The target is a large polyvalent protein associated domain-containing protein from Lachnospiraceae, and the sequence used here may be just one domain of it.

Target sequence: MNYITFNEIIEVNGLLEEKGLNFKVHLRDACGKQSCWIEPLGNCACEGRYEEMYQVVEEYFRSKRQKIEFDETKLNFFAV

The binder is a nanobody (VHH) of 125 residues, starting from: QVQLQESGGGLVQAGGSLRLSCAASGRTDSILMTGWYRQAPGKEREFVATILVNGITLYADSVKGRFTISRDNAKNTVYLQMNSLKPEDTAVYYCAAALGGPPPYYRTDEGYDYWGQGTQVTVSS

Predicted complex (target, then binder):
Amino acid sequence: MNYITFNEIIEVNGLLEEKGLNFKVHLRDACGKQSCWIEPLGNCACEGRYEEMYQVVEEYFRSKRQKIEFDETKLNFFAV
Amino acid sequence: QVQLQESGGGLVQAGGSLRLSCAASGRTDSILMTGWYRQAPGKEREFVATILVNGITLYADSVKGRFTISRDNAKNTVYLQMNSLKPEDTAVYYCAAALGGPPPYYRTDEGYDYWGQGTQVTVSS
């Protein structure tokens, strides 16, 4: 239950693209521990849309009944 | 390719202030984070502060409340405002930039791809 699937990554990235949010979520799975990081794409001047991006990501995983936690950079997050 | 040029170093009395500048050129819109490190004679280079592409700023405990990192995107320049300077702040200050990759490397010099030449800050007692 405390894991994120590749299909979920595809789905959340689809939502980000649909809303015109220039971010890509990546999944890392190392030694059985998963983490995700958020890449700002292309024109890194997307300053005003970070909060909107966070809302999309958080709401997506909430709809899957999956809690996530961001680290101090707010560019990495984890299943909890 | 990113090139970094520091400026603003110098000699200042304890309790004084300096503002360092780090001007970036090249592929500056690919920069994920820009940070400051410092190295005193006979010591290892240590993290001072960084500013991330999302605007989050992070500081070493030794400078919190005294130093402020900021960015002017129009000038491709990152600033380090240093207030309440102490003799212990005396060091060569280096600007560094990272392109891409997960951000947890910001506290080590291994997370930064490009480095400036450094600027000397000397704080007299």
């Amino acid at each position: 239950m405390n894991y994120i699937t590749f299909n979920e990554i595809i789905e959340v990235n689809g939502l980000l693209e649909e809303k015109g949010l220039n971010f890509k979520v990546h999944l890392r799975d190392a030694c059985g521990k998963q983490s995700c990081w958020i890449e700002p794409l292309g024109n890194c001047a997307c300053e005003g849309r970070y909060e909107e991006m966070y809302q999309v990501v958080e709401e997506y995983f909430r709809s899957k009944r999956q809690k996530i936690e961001f680290d101090e950079t707010k560019l990495n997050f984890f299943a909890v | 390719q990113v090139q970094l040029q520091e400026s603003g170093g110098g000699l200042v009395q304890a309790g004084g202030s300096l503002r360092l500048s780090c001007a970036a050129s090249g592929r500056t819109d690919s920069i994920l984070m820009t940070g400051w490190y410092r190295q005193a004679p006979g010591k290892e280079r240590e993290f001072v502060a960084t500013i991330l592409v999302n605007g989050i700023t992070l500081y070493a405990d030794s400078v919190k409340g005294r130093f402020t990192i900021s960015r002017d995107n129009a000038k491709n320049t990152v600033y380090l405002q240093m207030n309440s300077l102490k003799p212990e702040d005396t060091a060569v200050y280096y600007c560094a930039a990272a392109l891409g990759g997960p951000p947890p490397y910001y506290r080590t010099d291994e997370g930064y791809d490009y480095w400036g030449q450094g600027t000397q800050v000397t704080v007299s007692s």

The site on the target includes a loop of E72, T73, K74 and L75, followed by the strand residue N76. It also takes in Y50 and Y54 in a helical region, R28, W37, E39 and P40 in strands, and the loop residues N43, A45 and C46. Numbering is sequential along each chain and follows no antibody scheme.

The starting nanobody meets the target mainly through its CDR2 and CDR3 loops. Each step mutates the best design so far, the incumbent, and is compared with it. All structures and outcomes here are computed predictions, with no binding measurements behind them.

## Step 1: Y106P

With Y106P in CDR3, the model finds the nanobody more likely to bind. The tyrosine packs against and hydrogen-bonds to target E72. Proline rests on target T73 instead, and binder R107 gains a salt bridge with E72. Removing the large ring may free the glutamate for a charged partner, while proline may steady the loop. Y106P is carried forward.

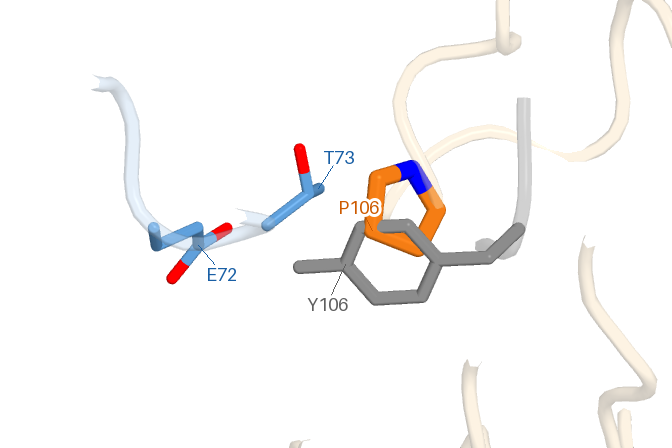
Y106P is shown with target E72 and T73, with the old side chain in gray, the new one in orange and target residues in blue. These views use one predicted model apiece and draw its polar contacts as dashes; the description keeps to bonds found in a majority of the models.

## Step 2: P106R

P106R makes predicted binding far less likely. Where proline sits against target T73, the arginine's contacts are unknown, because the model cannot place this variant reliably. A long, flexible, charged side chain may lose the loop shape that proline supports, and it puts a second positive charge beside binder R107. The incumbent keeps P106.

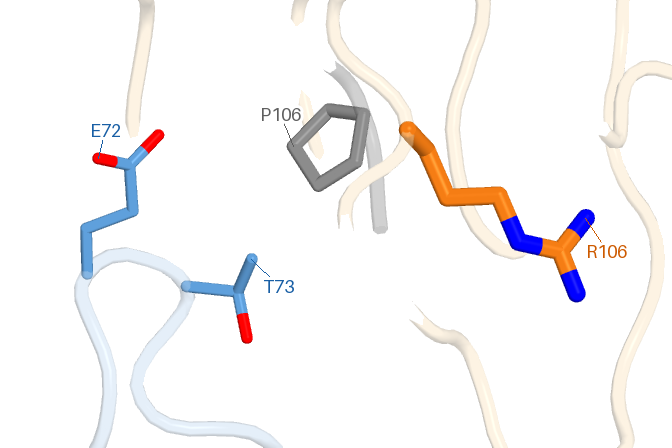
P106R is shown with target E72 and T73.

## Step 3: V53I

V53I in CDR2 leaves the modelled chance of binding about the same. Valine only grazes target P40, Y50 and L75. Isoleucine, one carbon larger, packs against P40, and binder R107 adds packing with target E72. These extra contacts bring no clear benefit, so valine stays.

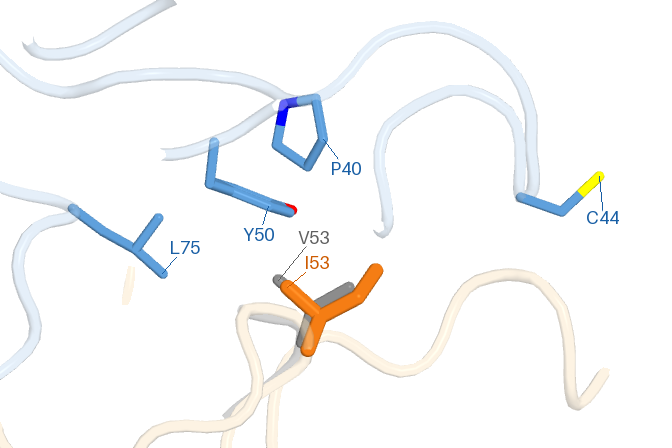
V53I appears with target P40, C44, Y50 and L75.

## Step 4: P102G

P102G in CDR3 gives a design that is more likely to bind, by the model. Proline lies against target R28 and W37, whereas glycine just brushes W37, and binder L32 also loses its contact with target L75. In exchange, binder P104 gains packing with target T73 and L75 and a backbone hydrogen bond to target N76.

Glycine allows backbone angles that proline forbids, which probably lets the loop settle more closely two residues along. Giving up a residue's own contacts can thus help its neighbours. The new incumbent carries Y106P and P102G.

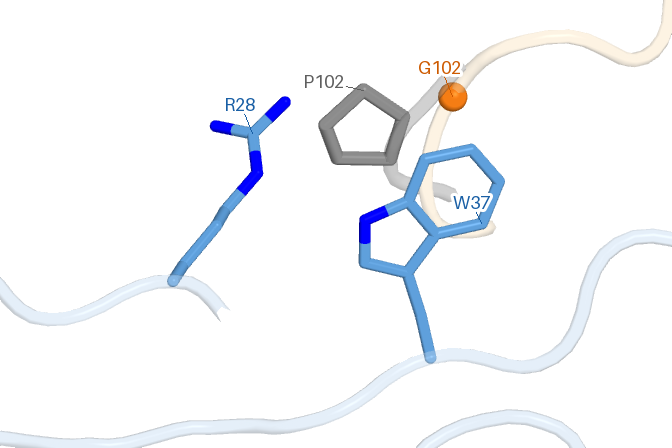
P102G is shown with target R28 and W37.

## Step 5: D29S

After D29S in CDR1, the nanobody is predicted to be about as likely to bind as before. Aspartate makes only glancing contact with target N43 and A45, and serine has no lasting contact at all. The position seems too peripheral for its charge to matter much, and the mutation is dropped.

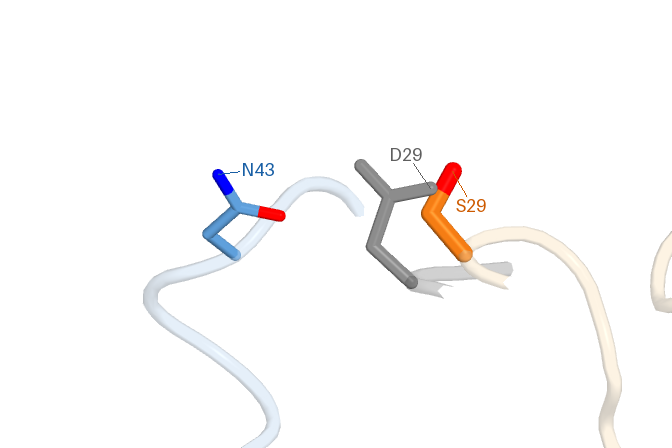
D29S appears with target N43.

## Step 6: N54V and G101Y

Pairing N54V in CDR2 with G101Y in CDR3 makes binding far less likely in the model. Binder N54 packs against target Y50 and hydrogen-bonds to target Y54 and the backbone of T73. Valine packs against target Y50 and L75, but its side chain cannot make either bond. At position 101, glycine skims target W37 and E39, and the much larger tyrosine skims only W37.

Elsewhere, binder L32 regains target L75 and binder V53 adds a backbone hydrogen bond to target Y50, while binder I56 loses target T73. The missing asparagine bonds are a plausible cause, but the added bulk at 101 could also be responsible. Neither mutation is kept.

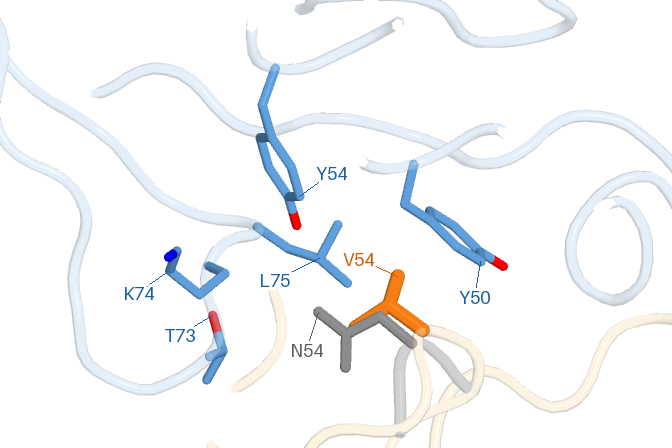
N54V is shown with target Y50, Y54, T73, K74 and L75.

## Step 7: I56V

I56V in CDR2 makes little difference to the predicted likelihood of binding. Both side chains lie against target T73 and K74, so the smaller branched residue appears sufficient for this contact. With nothing gained, the incumbent retains I56.

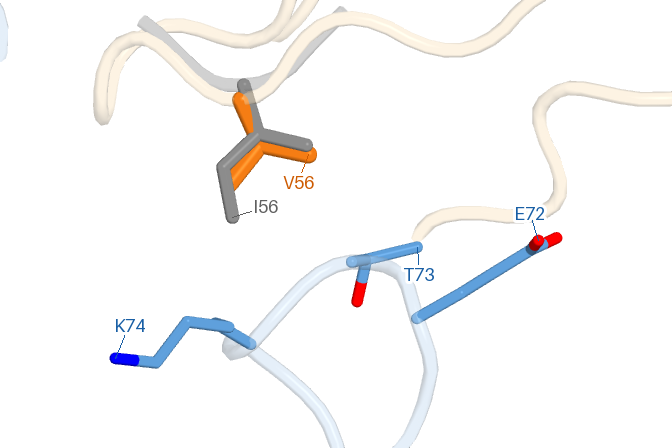
I56V appears with target E72, T73 and K74.

## Step 8: Y105N

Y105N in CDR3 leaves the nanobody about equally likely to bind, by the model. Tyrosine hardly reaches target N76, and asparagine holds no steady contact. Although it sits between two prolines that meet the target, the aromatic ring seems to contribute little. Y105 remains.

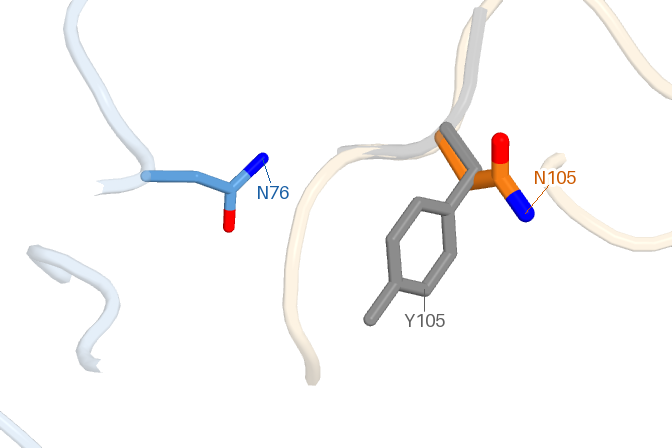
Y105N is shown with target N76.

## Step 9: D29S and G102P

Together, D29S and G102P make the design less likely to bind in the prediction. Serine keeps a faint contact with target N43 but loses the one with A45. The restored proline packs against target W37 again, yet binder P104 loses its packing with target T73 and L75, and binder I56 loses T73.

D29S alone changes little in step 5, so the proline is the likely cause. This mirrors step 4: closer packing at 102 appears to come at the expense of P104. The incumbent stands.

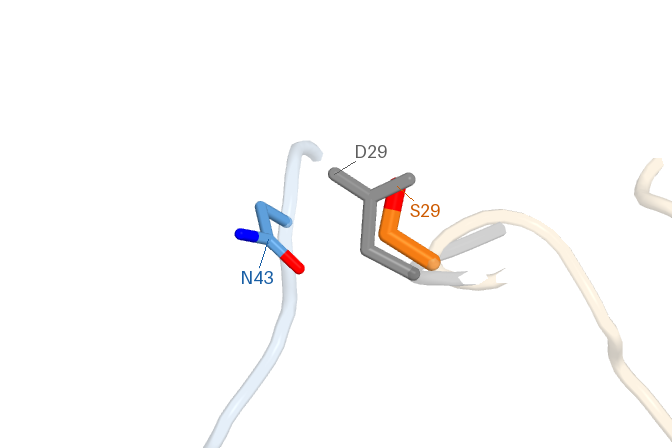
D29S is shown with target N43.

## Step 10: L52Q and N54D

With L52Q and N54D, both in CDR2, the model considers binding far less likely. In the incumbent, L52 rests on target T73, while N54 packs against target Y50 and bonds to target Y54 and the T73 backbone. The variant has no dependable predicted placement, so any explanation rests on chemistry alone.

Glutamine makes a hydrophobic contact polar. Aspartate resembles asparagine in shape, but adds a negative charge and lacks its hydrogen-bond-donating amide. Either could do harm, and both are discarded.

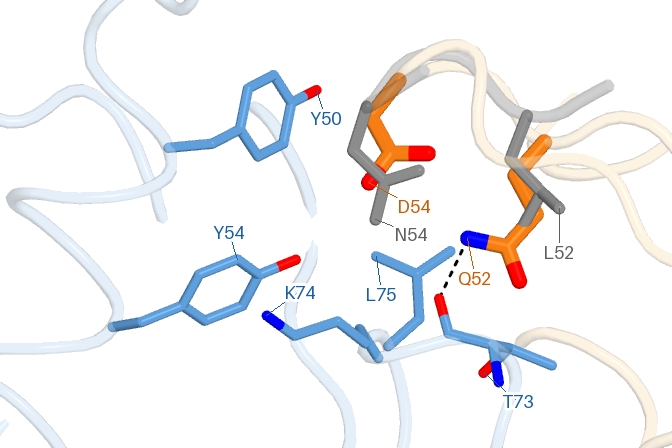
N54D and L52Q appear with target Y50, Y54, T73, K74 and L75.

## Step 11: G101Y and R107I

The CDR3 pair G101Y and R107I yields a nanobody far less likely to bind, by the model. Arginine packs against target E72 and forms a salt bridge with it, whereas uncharged isoleucine scarcely meets it. Tyrosine at 101 again only brushes target W37, and binder N54 gains packing with target L75.

Losing the charge pair is an appealing explanation. However, G101Y now features in two large setbacks without being tested alone, so it may share the blame. The incumbent is unchanged.

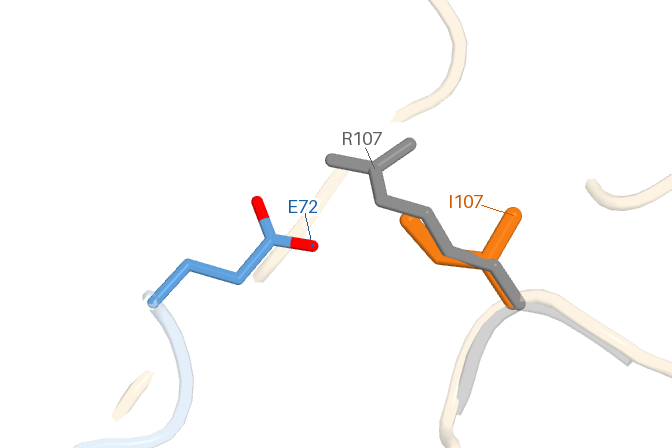
R107I is shown with target E72.

## Step 12: L58G and P104S

When L58G in CDR2 accompanies P104S in CDR3, predicted binding becomes far less likely. The incumbent's L58 lies against target E72, and its P104 packs against target T73, L75 and N76, with a backbone hydrogen bond to N76. The model finds no convincing arrangement for the variant. Both mutations remove nonpolar surface and loosen the backbone, which may explain the result, though their effects cannot be separated. Neither goes forward.

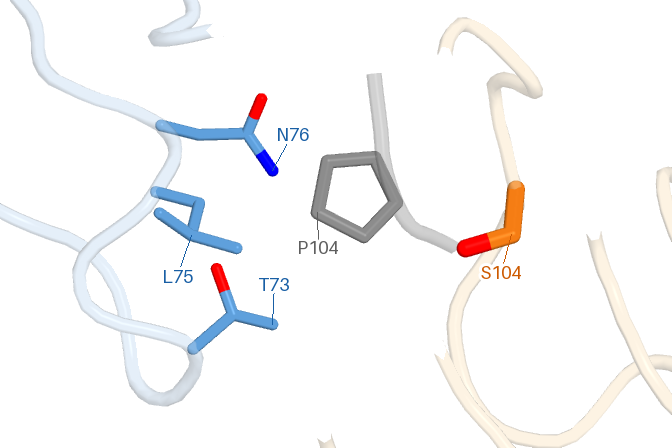
P104S is shown with target T73, L75 and N76, with the variant laid onto the earlier design's pose.

## Step 13: L58Y and P104L

L58Y and P104L put larger residues at the same two positions, and the model rates the result far less likely to bind. Tyrosine keeps the packing with target E72 and adds hydrogen bonds to the backbone of E72 and T73. Leucine at 104 retains only target L75, losing T73, N76 and the backbone hydrogen bond. Packing also disappears between binder P103 and target W37, and between binder R107 and target E72.

These losses suggest that proline's compact ring organizes this stretch of CDR3, although L58Y cannot be cleared. New hydrogen bonds do not guarantee a better design, and the pair is set aside.

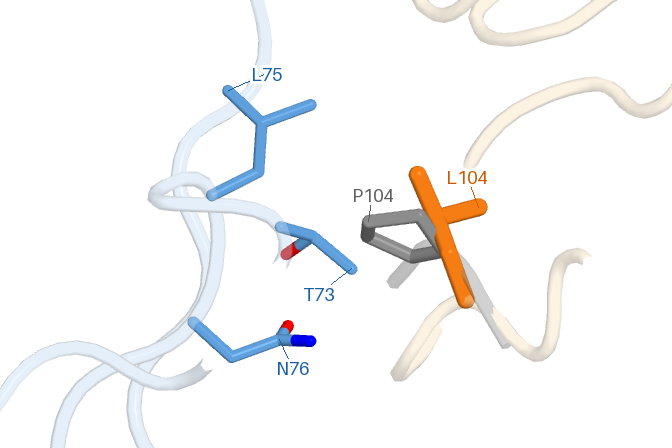
P104L appears with target T73, L75 and N76.

## Step 14: G102S and P106G

Combining G102S and P106G leaves the nanobody less likely to bind, according to the model. Serine, like glycine, only grazes target W37. At 106, packing against target T73 fades to a light touch, and binder P104 stops packing against T73 and N76. The loop may need freedom at 102 and rigidity at 106, and this pair works against both. The incumbent holds.

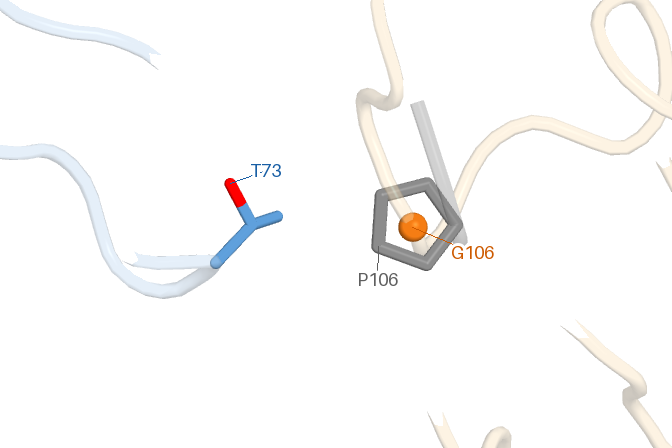
P106G is shown with target T73.

## Step 15: G100L and D109E

G100L and D109E, both in CDR3, make the design more likely to bind, by the model. Glycine at 100 has no stable contact, but leucine reaches target P40, a natural pairing of nonpolar side chains. Neither acidic residue at 109 engages the target steadily. Binder V53 gains packing with target C46 and binder N54 with target L75, while binder L32 loses P40 and binder I56 loses target T73.

The contacts point toward leucine as the source of the gain, but no variant isolates it. Both mutations are carried forward.

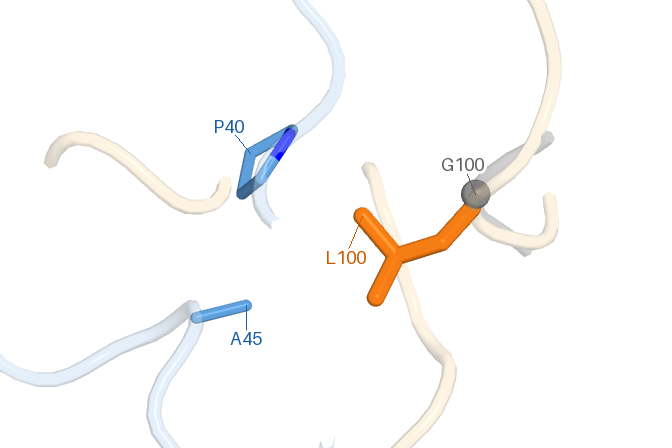
G100L appears with target P40 and A45.

## Step 16: V53I

Applied to the new incumbent, V53I leaves predicted binding about as likely as before. Valine now packs against target A45 and C46, while isoleucine keeps only A45, and binder I56 recovers target T73. As in step 3, the extra carbon rearranges contacts without a clear advantage, so valine stays.

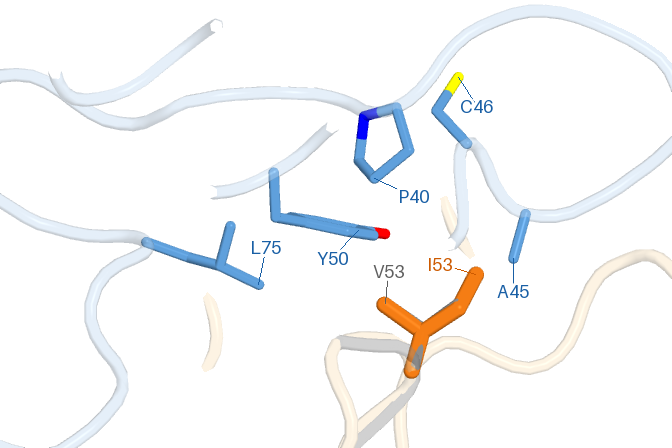
V53I is shown with target P40, A45, C46, Y50 and L75.

## The resulting design and what the target favors

The best design carries G100L, P102G, Y106P and D109E, and the model finds it far more likely to bind than the starting nanobody, with a confidently predicted interface.

Final sequence: QVQLQESGGGLVQAGGSLRLSCAASGRTDSILMTGWYRQAPGKEREFVATILVNGITLYADSVKGRFTISRDNAKNTVYLQMNSLKPEDTAVYYCAAALLGGPPYPRTEEGYDYWGQGTQVTVSS

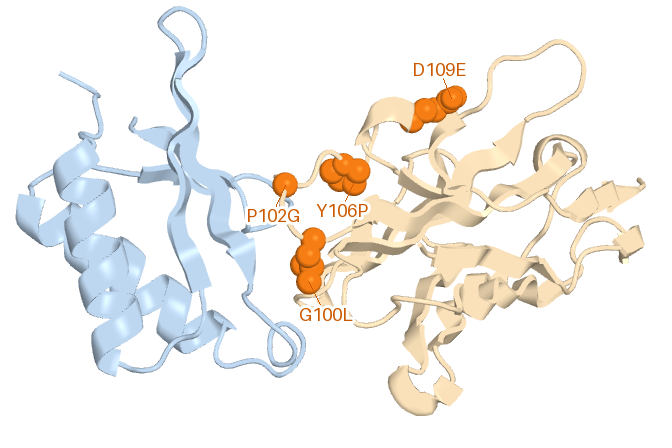
The whole final complex is shown with the target in pale blue, the binder in pale orange and the side chains that differ from the start as orange spheres.

The predictions favor a binder that holds the target's E72 to N76 stretch with both CDR2 and CDR3. In CDR2, the nonpolar L52, I56 and L58 cover target T73, K74 and E72 respectively. Binder N54 supplies a neutral amide, bonding to target Y54 and the T73 backbone while packing against Y50 and L75. Valine and isoleucine serve about equally at binder positions 53 and 56.

In CDR3, the favored pattern is a flexible glycine at 102 followed by prolines that meet the target: P103 on W37, P104 on T73, L75 and N76, and P106 on T73. The positive binder R107 pairs with target E72, and the hydrophobic binder L100 covers target P40. Binder positions 29, 105 and 109 make little or no contact.

The predictions argue most directly against proline at binder position 102 and against arginine or tyrosine at 106. With less certainty, because the mutations come in pairs, they also discourage replacing N54, P104 or R107, making L52 polar, greatly resizing L58, loosening 106 to glycine, or putting a bulky ring at 101.